Interviewer: The target is a PilZ domain-containing protein from Spirochaetota. Its site is a patch of strands and neighboring loops, and the binder is a helical minibinder.

The target sequence is: MNTQDLRKEYRIPANELPPEYTRFTILLGHEHEAEVQTADLSLGGFGFITDRTLDDFIQGSRLVLYPLGRDQPLYGIVVHAATTDKGTRVGVQLQELGGYQEYRTAIQKILQHIDRTNQS

The starting binder is: SLRGQFAELKRRAAYYDDSILDHLIVDIEKLFDQLDEYRGEGDVENAQDTSDLLAGMIQFMRDHLEDVEAAAAAAGFHPPNN

Structure prediction before any mutation:
Amino acid sequence: MNTQDLRKEYRIPANELPPEYTRFTILLGHEHEAEVQTADLSLGGFGFITDRTLDDFIQGSRLVLYPLGRDQPLYGIVVHAATTDKGTRVGVQLQELGGYQEYRTAIQKILQHIDRTNQS
Amino acid sequence: SLRGQFAELKRRAAYYDDSILDHLIVDIEKLFDQLDEYRGEGDVENAQDTSDLLAGMIQFMRDHLEDVEAAAAAAGFHPPNN
């Protein structure tokens, strides 16, 4: 993966994340909160798996995510959703709003750690 | 003004039961409080950053509210006095 891909598209799978990023709460429009499982994340995006149906994740709809806790909400837009054998997989484009800078810092630290581990 | 824009959006949002709008209102109010603190401390750089963040948050709220309003109108709901 080239450097340009790391800025936008490299996705850290859930098994490489600190435990605090593996499960989190989301907030849907007319719905109350739901708990979801992280599938992967990147600087620009957040992927999760949920027991909720595709109908709750219409492309272009907005949601709030709390992977850093309630004090640091992230704001996102659904860009795709699909049924899988593990549940509904949802991809979210993160907005540069709310706690995004704290999120970006956290992801950059994880990426730097992965980089150091992979160097010989 | 940003406060005036926000006050208008809150008035319009009151007709809808939408948890994202409710959450945005709380967060935007916290940011205005933080802006007041930075301005009181003379922290010009953080005040400007907070003001820029507020503008983005208010635009996100406006865009979401417009979608909520459009969906409600398509379902036949029209607020009595806007």
């Amino acid at each position: 993966m080239n450097t340009q891909d790391l800025r936008k598209e490299y996705r850290i799978p859930a098994n490489e994340l600190p435990p605090e990023y593996t499960r989190f709460t989301i907030l849907l429009g007319h719905e109350h909160e739901a708990e979801v499982q992280t599938a992967d994340l990147s600087l620009g995006g957040f992927g999760f798996i949920t027991d909720r149906t595709l109908d709750d994740f219409i492309q272009g709809s907005r949601l709030v995510l709390y992977p850093l806790g309630r004090d640091q909400p992230l704001y996102g837009i659904v860009v795709h959703a699909a049924t899988t054998d593990k549940g509904t997989r949802v991809g979210v484009q993160l907005q540069e709003l709310g706690g995004y800078q704290e999120y970006r810092t956290a992801i950059q630290k994880i990426l730097q750690h992965i980089d150091r581990t992979n160097q010989s | 003004s940003l406060r005036g824009q926000f006050a208008e959006l809150k008035r319009r949002a009151a007709y809808y039961d939408d948890s994202i709008l409710d959450h945005l209102i709380v967060d935007i109010e916290k940011l205005f409080d933080q802006l007041d603190e930075y301005r009181g401390e003379g922290d010009v750089e953080n005040a400007q950053d907070t003001s820029d963040l507020l503008a983005g948050m208010i635009q996100f709220m406006r865009d979401h509210l417009e979608d909520v309003e459009a969906a409600a109108a398509a379902a036949g709901f029209h607020p009595p006095n806007n």

How do they meet?

Designer: All structures and outcomes here come from computation, with nothing measured experimentally. On the binder's second helix, Ser19 and Ile20 meet the target's Leu27 to Glu31 stretch, while Leu24 and Asp27 reach target Tyr75. The third helix lays Leu53, Met57 and Phe60 against target Leu97, and its His64 and Asp67 engage target Arg62.

Interviewer: What does F60V do?

Designer: The candidate ranks far worse. Binder Phe60 spans target Arg62, Tyr75, Gln95 and Leu97, and with valine no reliable complex emerges. The short side chain probably cannot cover that surface.

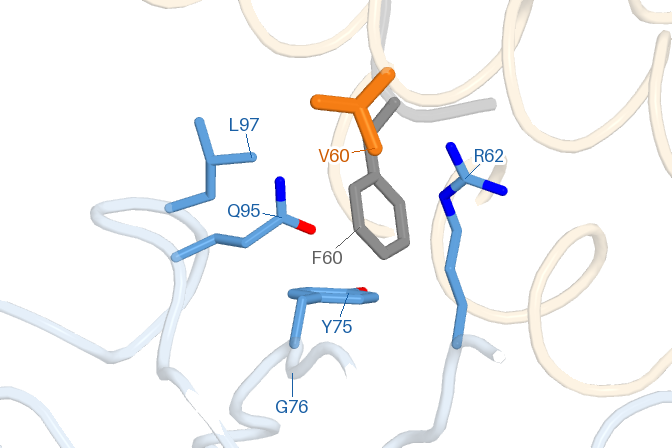
F60V near target Arg62, Tyr75, Gln95 and Leu97, with the old side chain gray, the new one orange and target residues blue. The close-ups each come from a single predicted structure, whose polar contacts are dashed; the discussion ignores those that don't recur across predictions.

Interviewer: And D17N?

Designer: The modelled interaction is essentially unchanged. This loop residue only grazes target His30, with or without its charge, so Asp17 stays.

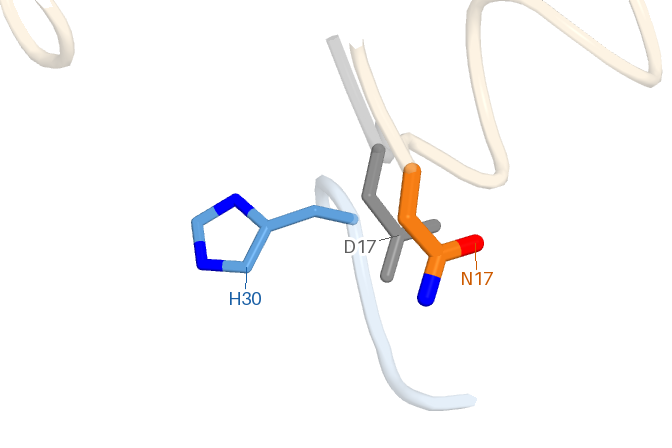
D17N beside target His30.

Interviewer: How about D18L+L53N?

Designer: The modelled interface deteriorates sharply, leaving no dependable placement. Binder Asp18 only brushes target Gly29 and His30, whereas Leu53 rests against target Leu97. Polar asparagine may spoil that hydrophobic contact, but the pair does not isolate either mutation.

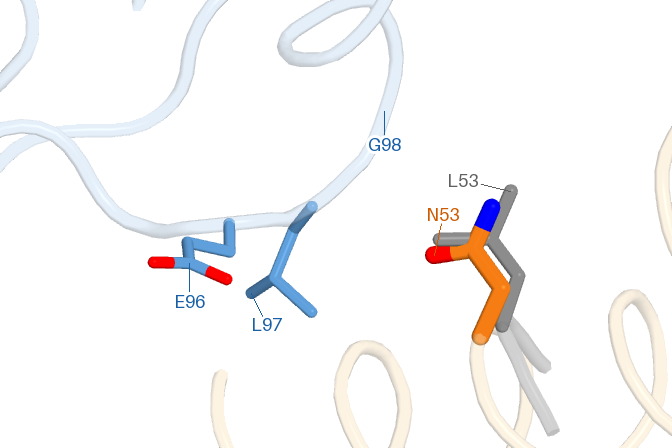
L53N near target Glu96, Leu97 and Gly98.

Interviewer: What comes of S19M+I20F?

Designer: It is computed to be highly unfavorable, with no convincing complex. Binder Ser19 originally hydrogen-bonds to the backbone of target Leu28 and Glu31, and Ile20 nestles among target Leu28, Gly29, Leu63 and Val64. Both replacements are larger, so crowding is plausible.

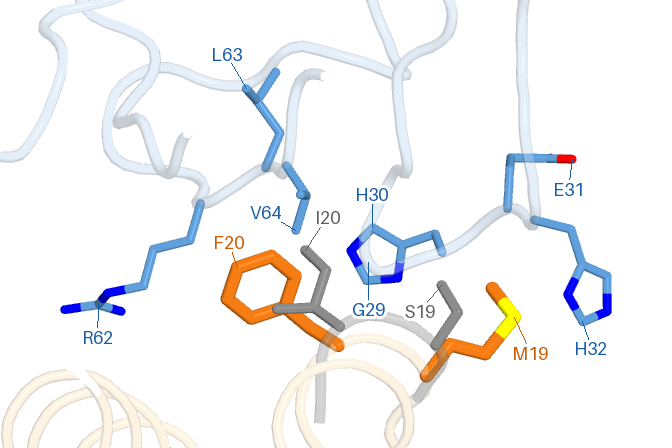
S19M+I20F near target Gly29, Glu31, Leu63 and Val64.

Interviewer: What about H23N?

Designer: The modelled interface improves, and this becomes the baseline, the design that further mutations build on. Binder His23 lies against target Leu27 and Tyr66 and hydrogen-bonds to the latter. Asparagine gives up the packing against Tyr66 but keeps the bond and adds one to target Tyr75, so its compact amide seems well suited to these hydroxyls. Nearby, binder Ile20 gains target Leu27, and binder Ser19 loses its bond to target Leu28.

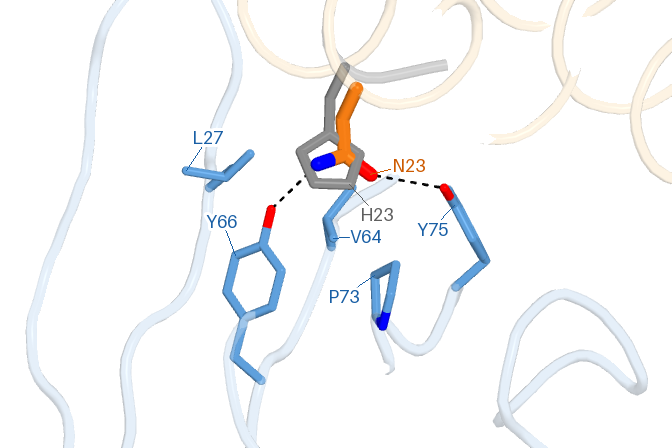
H23N among target Leu27, Tyr66 and Tyr75.

Interviewer: How does F60L compare with that baseline?

Designer: It is predicted to bind more weakly. Leucine retains target Tyr75 and Leu97 but loses Arg62 and Gln95. Although binder His64 gains a hydrogen bond to target Arg62, a smaller hydrophobic group apparently cannot replace the ring's reach.

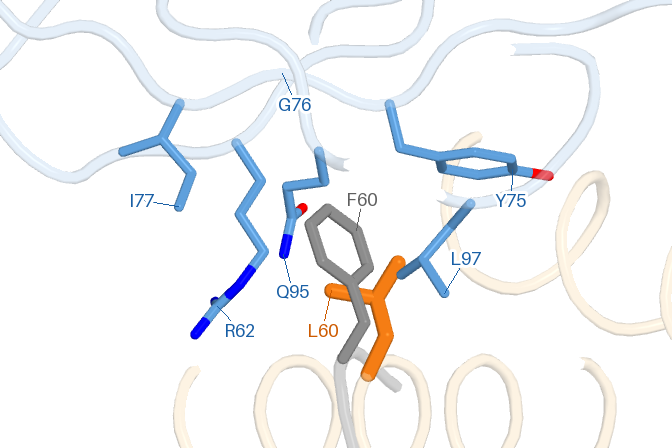
F60L with target Arg62, Tyr75, Gln95 and Leu97.

Interviewer: And M57R?

Designer: That ranks far worse, and the binder cannot be placed with confidence. Its Met57 lies against target Tyr75 and Leu97, a largely nonpolar setting where a charge is probably costly to bury.

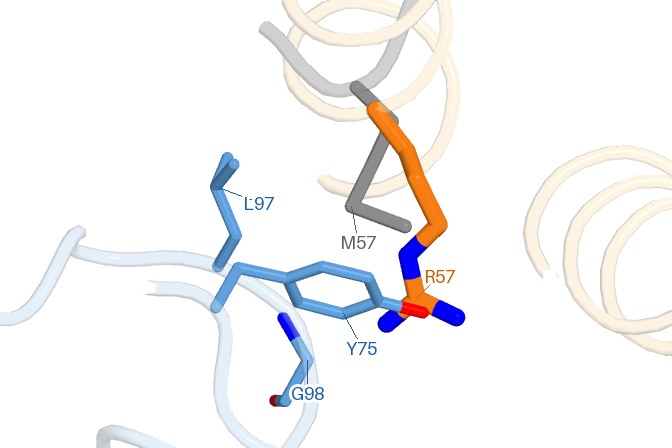
M57R near target Tyr75, Leu97 and Gly98.

Interviewer: What happens with S19A+D27Q?

Designer: The modelled interaction gets stronger, and both mutations join H23N in the baseline. Where binder Ser19 bonds to the backbone of target Gly29, Ala19 makes a backbone-to-backbone bond there and touches target Leu27. Binder position 27 trades a hydrogen bond with target Tyr75 for contact with Pro73, while binder Ile20 loses target Leu27. A closer nonpolar fit may help, but neither mutation can take the credit alone.

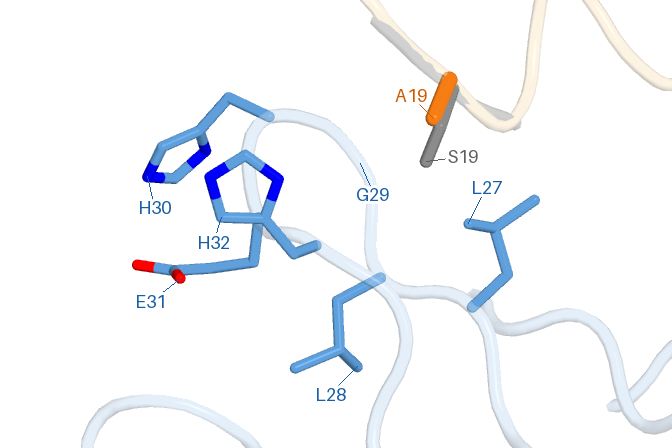
S19A beside target Leu27, Gly29 and Glu31.

Interviewer: Where does D18F+A19G land?

Designer: It ranks far worse than the baseline. Binder Asp18 now leans on target Gly29, whereas phenylalanine merely skims Glu31. Glycine loses alanine's hold on target Leu27 and Gly29, and its flexibility may also loosen the helix.

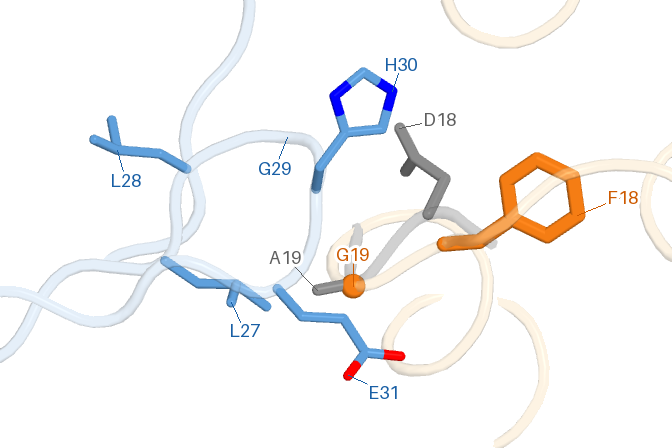
D18F+A19G along target Leu27 through Glu31.

Interviewer: What is the effect of A19R+L24P?

Designer: The modelled interface deteriorates greatly. Binder Arg19 keeps target Leu27, reaches His30 and forms a salt bridge with Glu33, but the backbone bond to Gly29 disappears. Binder Pro24 scarcely reaches target Tyr75, which leucine contacts well. Proline also tends to disrupt helices, which could outweigh a new salt bridge.

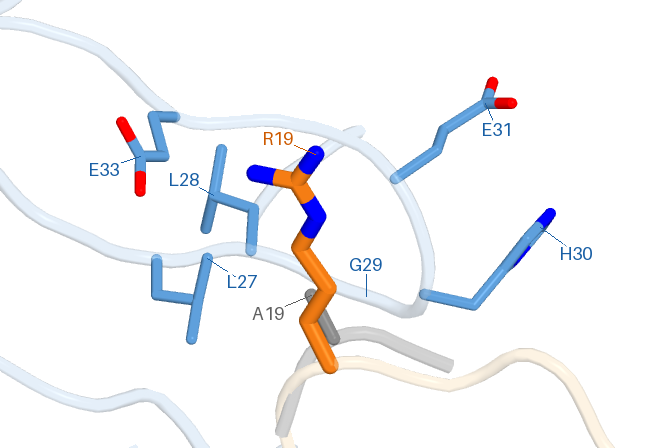
A19R with target Leu27, His30 and Glu33.

Interviewer: And F60A?

Designer: This candidate is predicted to bind much more weakly. Of the ring's contacts, only a faint touch on target Leu97 survives. Binder Asp18 and Ala19 also lose their links to target Gly29, suggesting that the ring helps seat the whole binder.

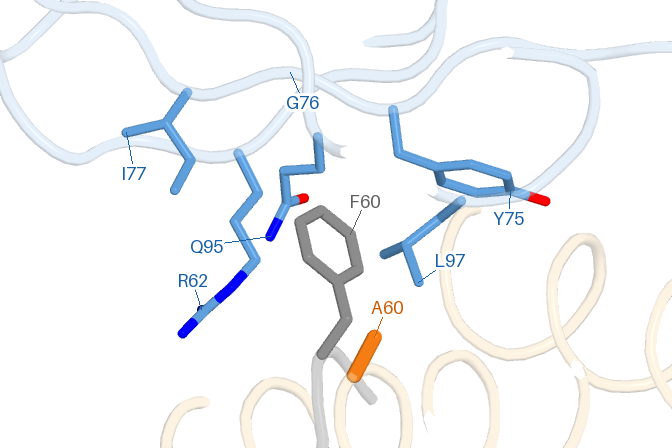
F60A facing target Arg62, Tyr75, Gln95 and Leu97.

Interviewer: How does N23H+Q34K fare?

Designer: It ranks about level, so the baseline stays. Histidine here keeps asparagine's hydrogen bonds to target Tyr66 and Tyr75 and adds contacts including Pro73, which binder Gln27 loses. Binder position 34 has no lasting target contact either way. Bonding to the tyrosines may matter more than which residue does it.

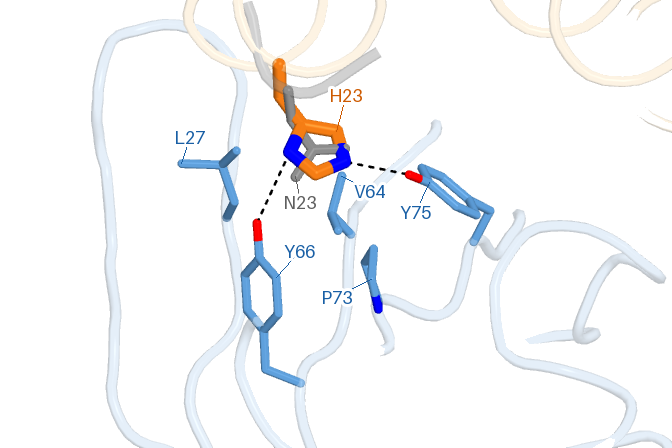
N23H among target Tyr66, Pro73 and Tyr75.

Interviewer: What about A19S+F60I?

Designer: The modelled interaction gets much weaker. Serine adds hydrogen bonds to the backbone of target Gly29 and Glu31, but isoleucine keeps only target Leu97 among the ring's partners. Given the single mutations at binder position 60, losing phenylalanine is the likelier cause.

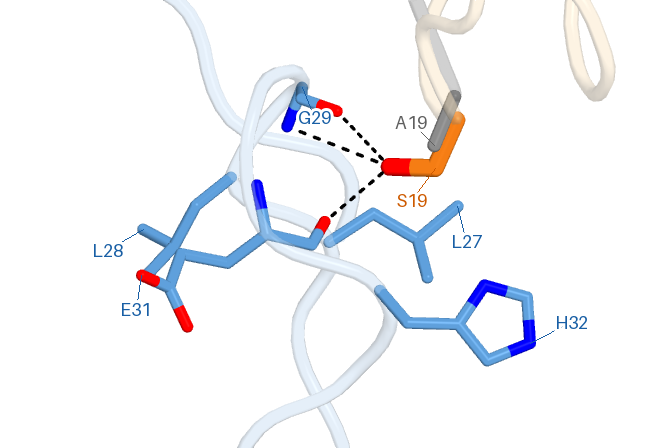
A19S near target Leu27, Gly29 and Glu31.

Interviewer: And N23Y+L24I?

Designer: The pair is computed to be unfavorable. Binder Tyr23 touches a broad patch from target Leu27 to Pro73, yet lacks asparagine's hydrogen bonds to target Tyr66 and Tyr75. Binder Ile24 still meets that Tyr75. The missing bonds may be responsible, though isoleucine also suits helices less well than leucine.

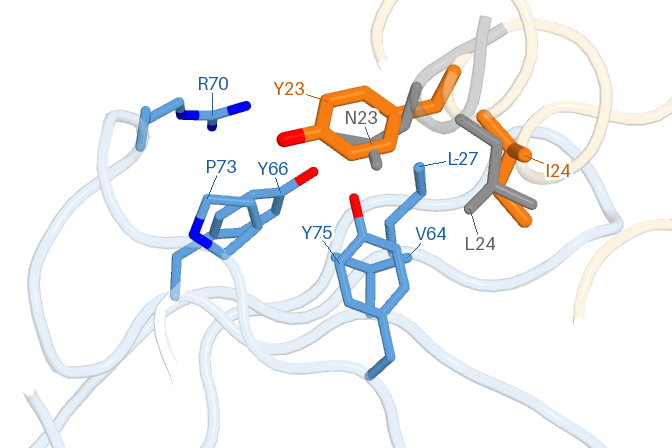
N23Y+L24I with target Leu27, Tyr66, Pro73 and Tyr75.

Interviewer: What does L24V+D63F give?

Designer: The modelled interface deteriorates. Valine preserves the contact with target Tyr75. On the third helix, Phe63 settles against target Arg62, which aspartate only grazes, but binder Asp67 loses its salt bridge to that arginine. Binder Ala19 also loses its backbone bond to target Gly29. The added packing apparently does not repay these losses.

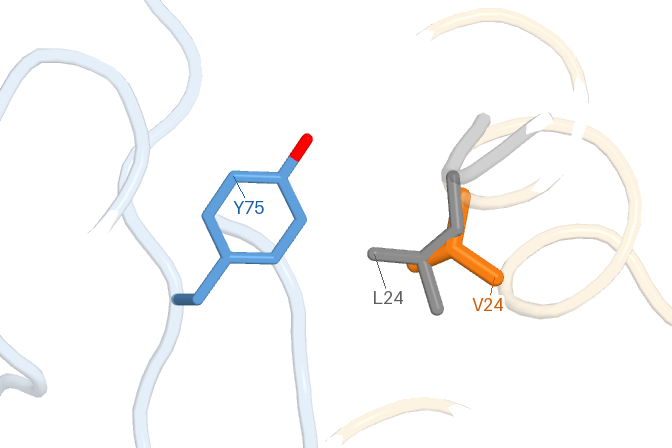
L24V beside target Tyr75.

Interviewer: How about E29D+V44E?

Designer: Predicted binding hardly moves, and neither mutation is kept. These positions, on the binder's second and third helices, make no persistent contact with the target before or after.

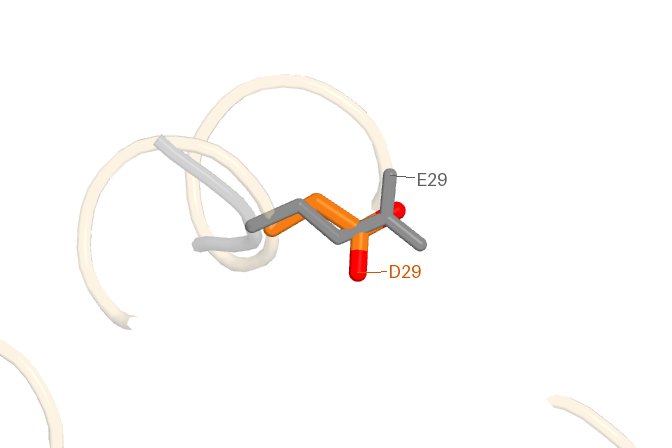
E29D, with no target residue near enough to draw.

Interviewer: What does F60V do on the current baseline?

Designer: It again ranks far worse. This time valine is placed against target Leu97, but it misses Arg62, Tyr75 and Gln95. A new hydrogen bond from binder His64 to target Arg62 does not compensate.

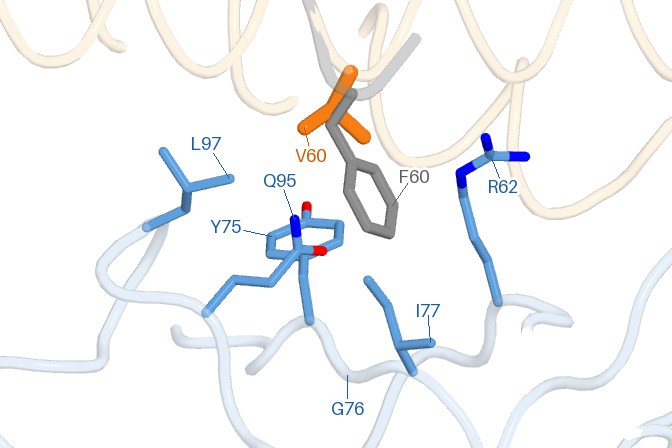
F60V with target Arg62, Tyr75, Gln95 and Leu97.

Interviewer: And D17E?

Designer: It is computed to be roughly neutral and is not carried forward. The longer acid loses a glancing contact with target His30, which seems to contribute little.

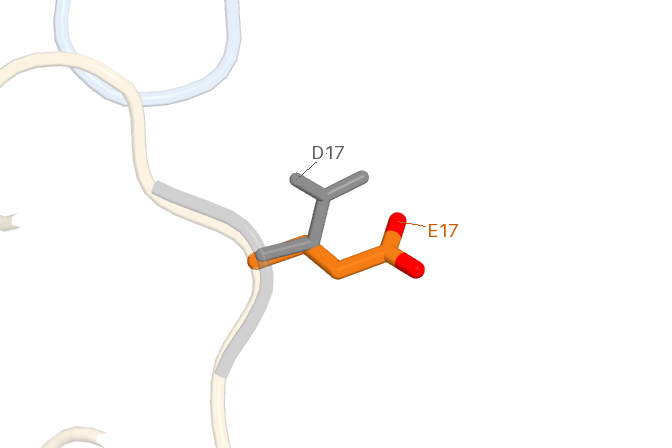
D17E, with no target residue close enough to show.

Interviewer: What happens with F60E?

Designer: The candidate ranks far worse, with no trustworthy bound arrangement. Although target Arg62 offers an opposite charge, glutamate removes the ring and would put an acid beside target Tyr75 and Leu97, probably a poor match.

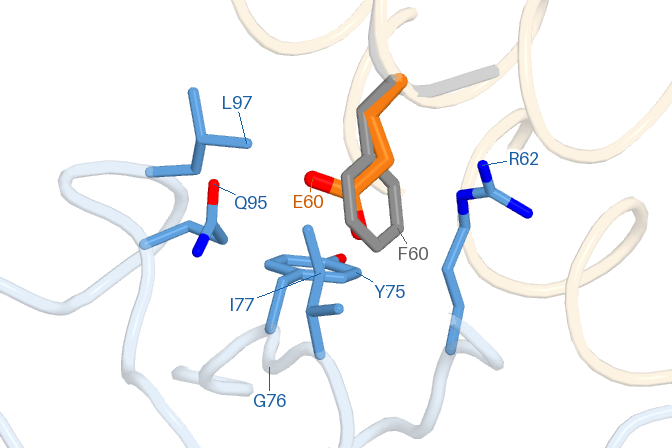
F60E laid onto the earlier design's pose, near target Arg62, Tyr75, Gln95 and Leu97.

Interviewer: Which design comes out best overall?

Designer: S19A+H23N+D27Q, which ranks far better than the start and has a confidently predicted interface.

Its sequence is: SLRGQFAELKRRAAYYDDAILDNLIVQIEKLFDQLDEYRGEGDVENAQDTSDLLAGMIQFMRDHLEDVEAAAAAAGFHPPNN

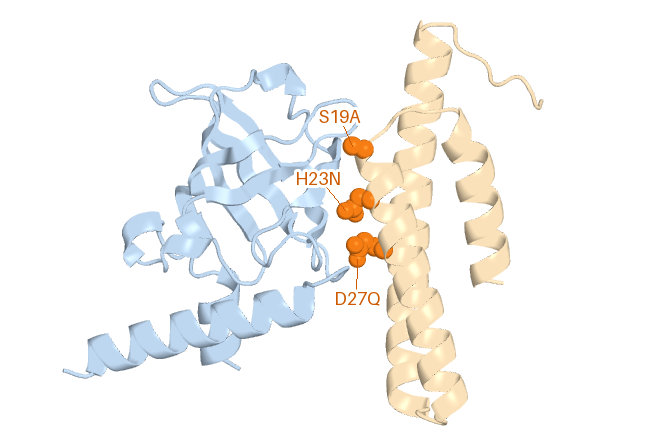
The whole final complex, with the target pale blue, the binder pale orange and the side chains changed by S19A+H23N+D27Q as orange spheres.

Interviewer: So what does this target want from a binder?

Designer: Above all, the predictions favor phenylalanine at binder position 60, spanning target Arg62, Tyr75, Gln95 and Leu97. Leucine costs less than smaller or charged replacements, but still falls short. They also favor keeping the binder's hydrophobic Met57 and, less certainly, Leu53 against target Leu97, along with binder Asp67 paired with target Arg62.

On the binder's second helix, the evidence comes mostly from paired mutations. It points to a small alanine at 19 beside target Gly29, aliphatic Ile20 and Leu24, and Gln27 against target Pro73. Binder position 23 does best with a side chain that hydrogen-bonds to target Tyr66 and Tyr75, as asparagine does.

The predictions argue against charge at binder positions 57 and 60, and probably against extra bulk at 19 and 20 or glycine and proline in the second helix. The mutations at peripheral positions 17, 29 and 44 make little difference.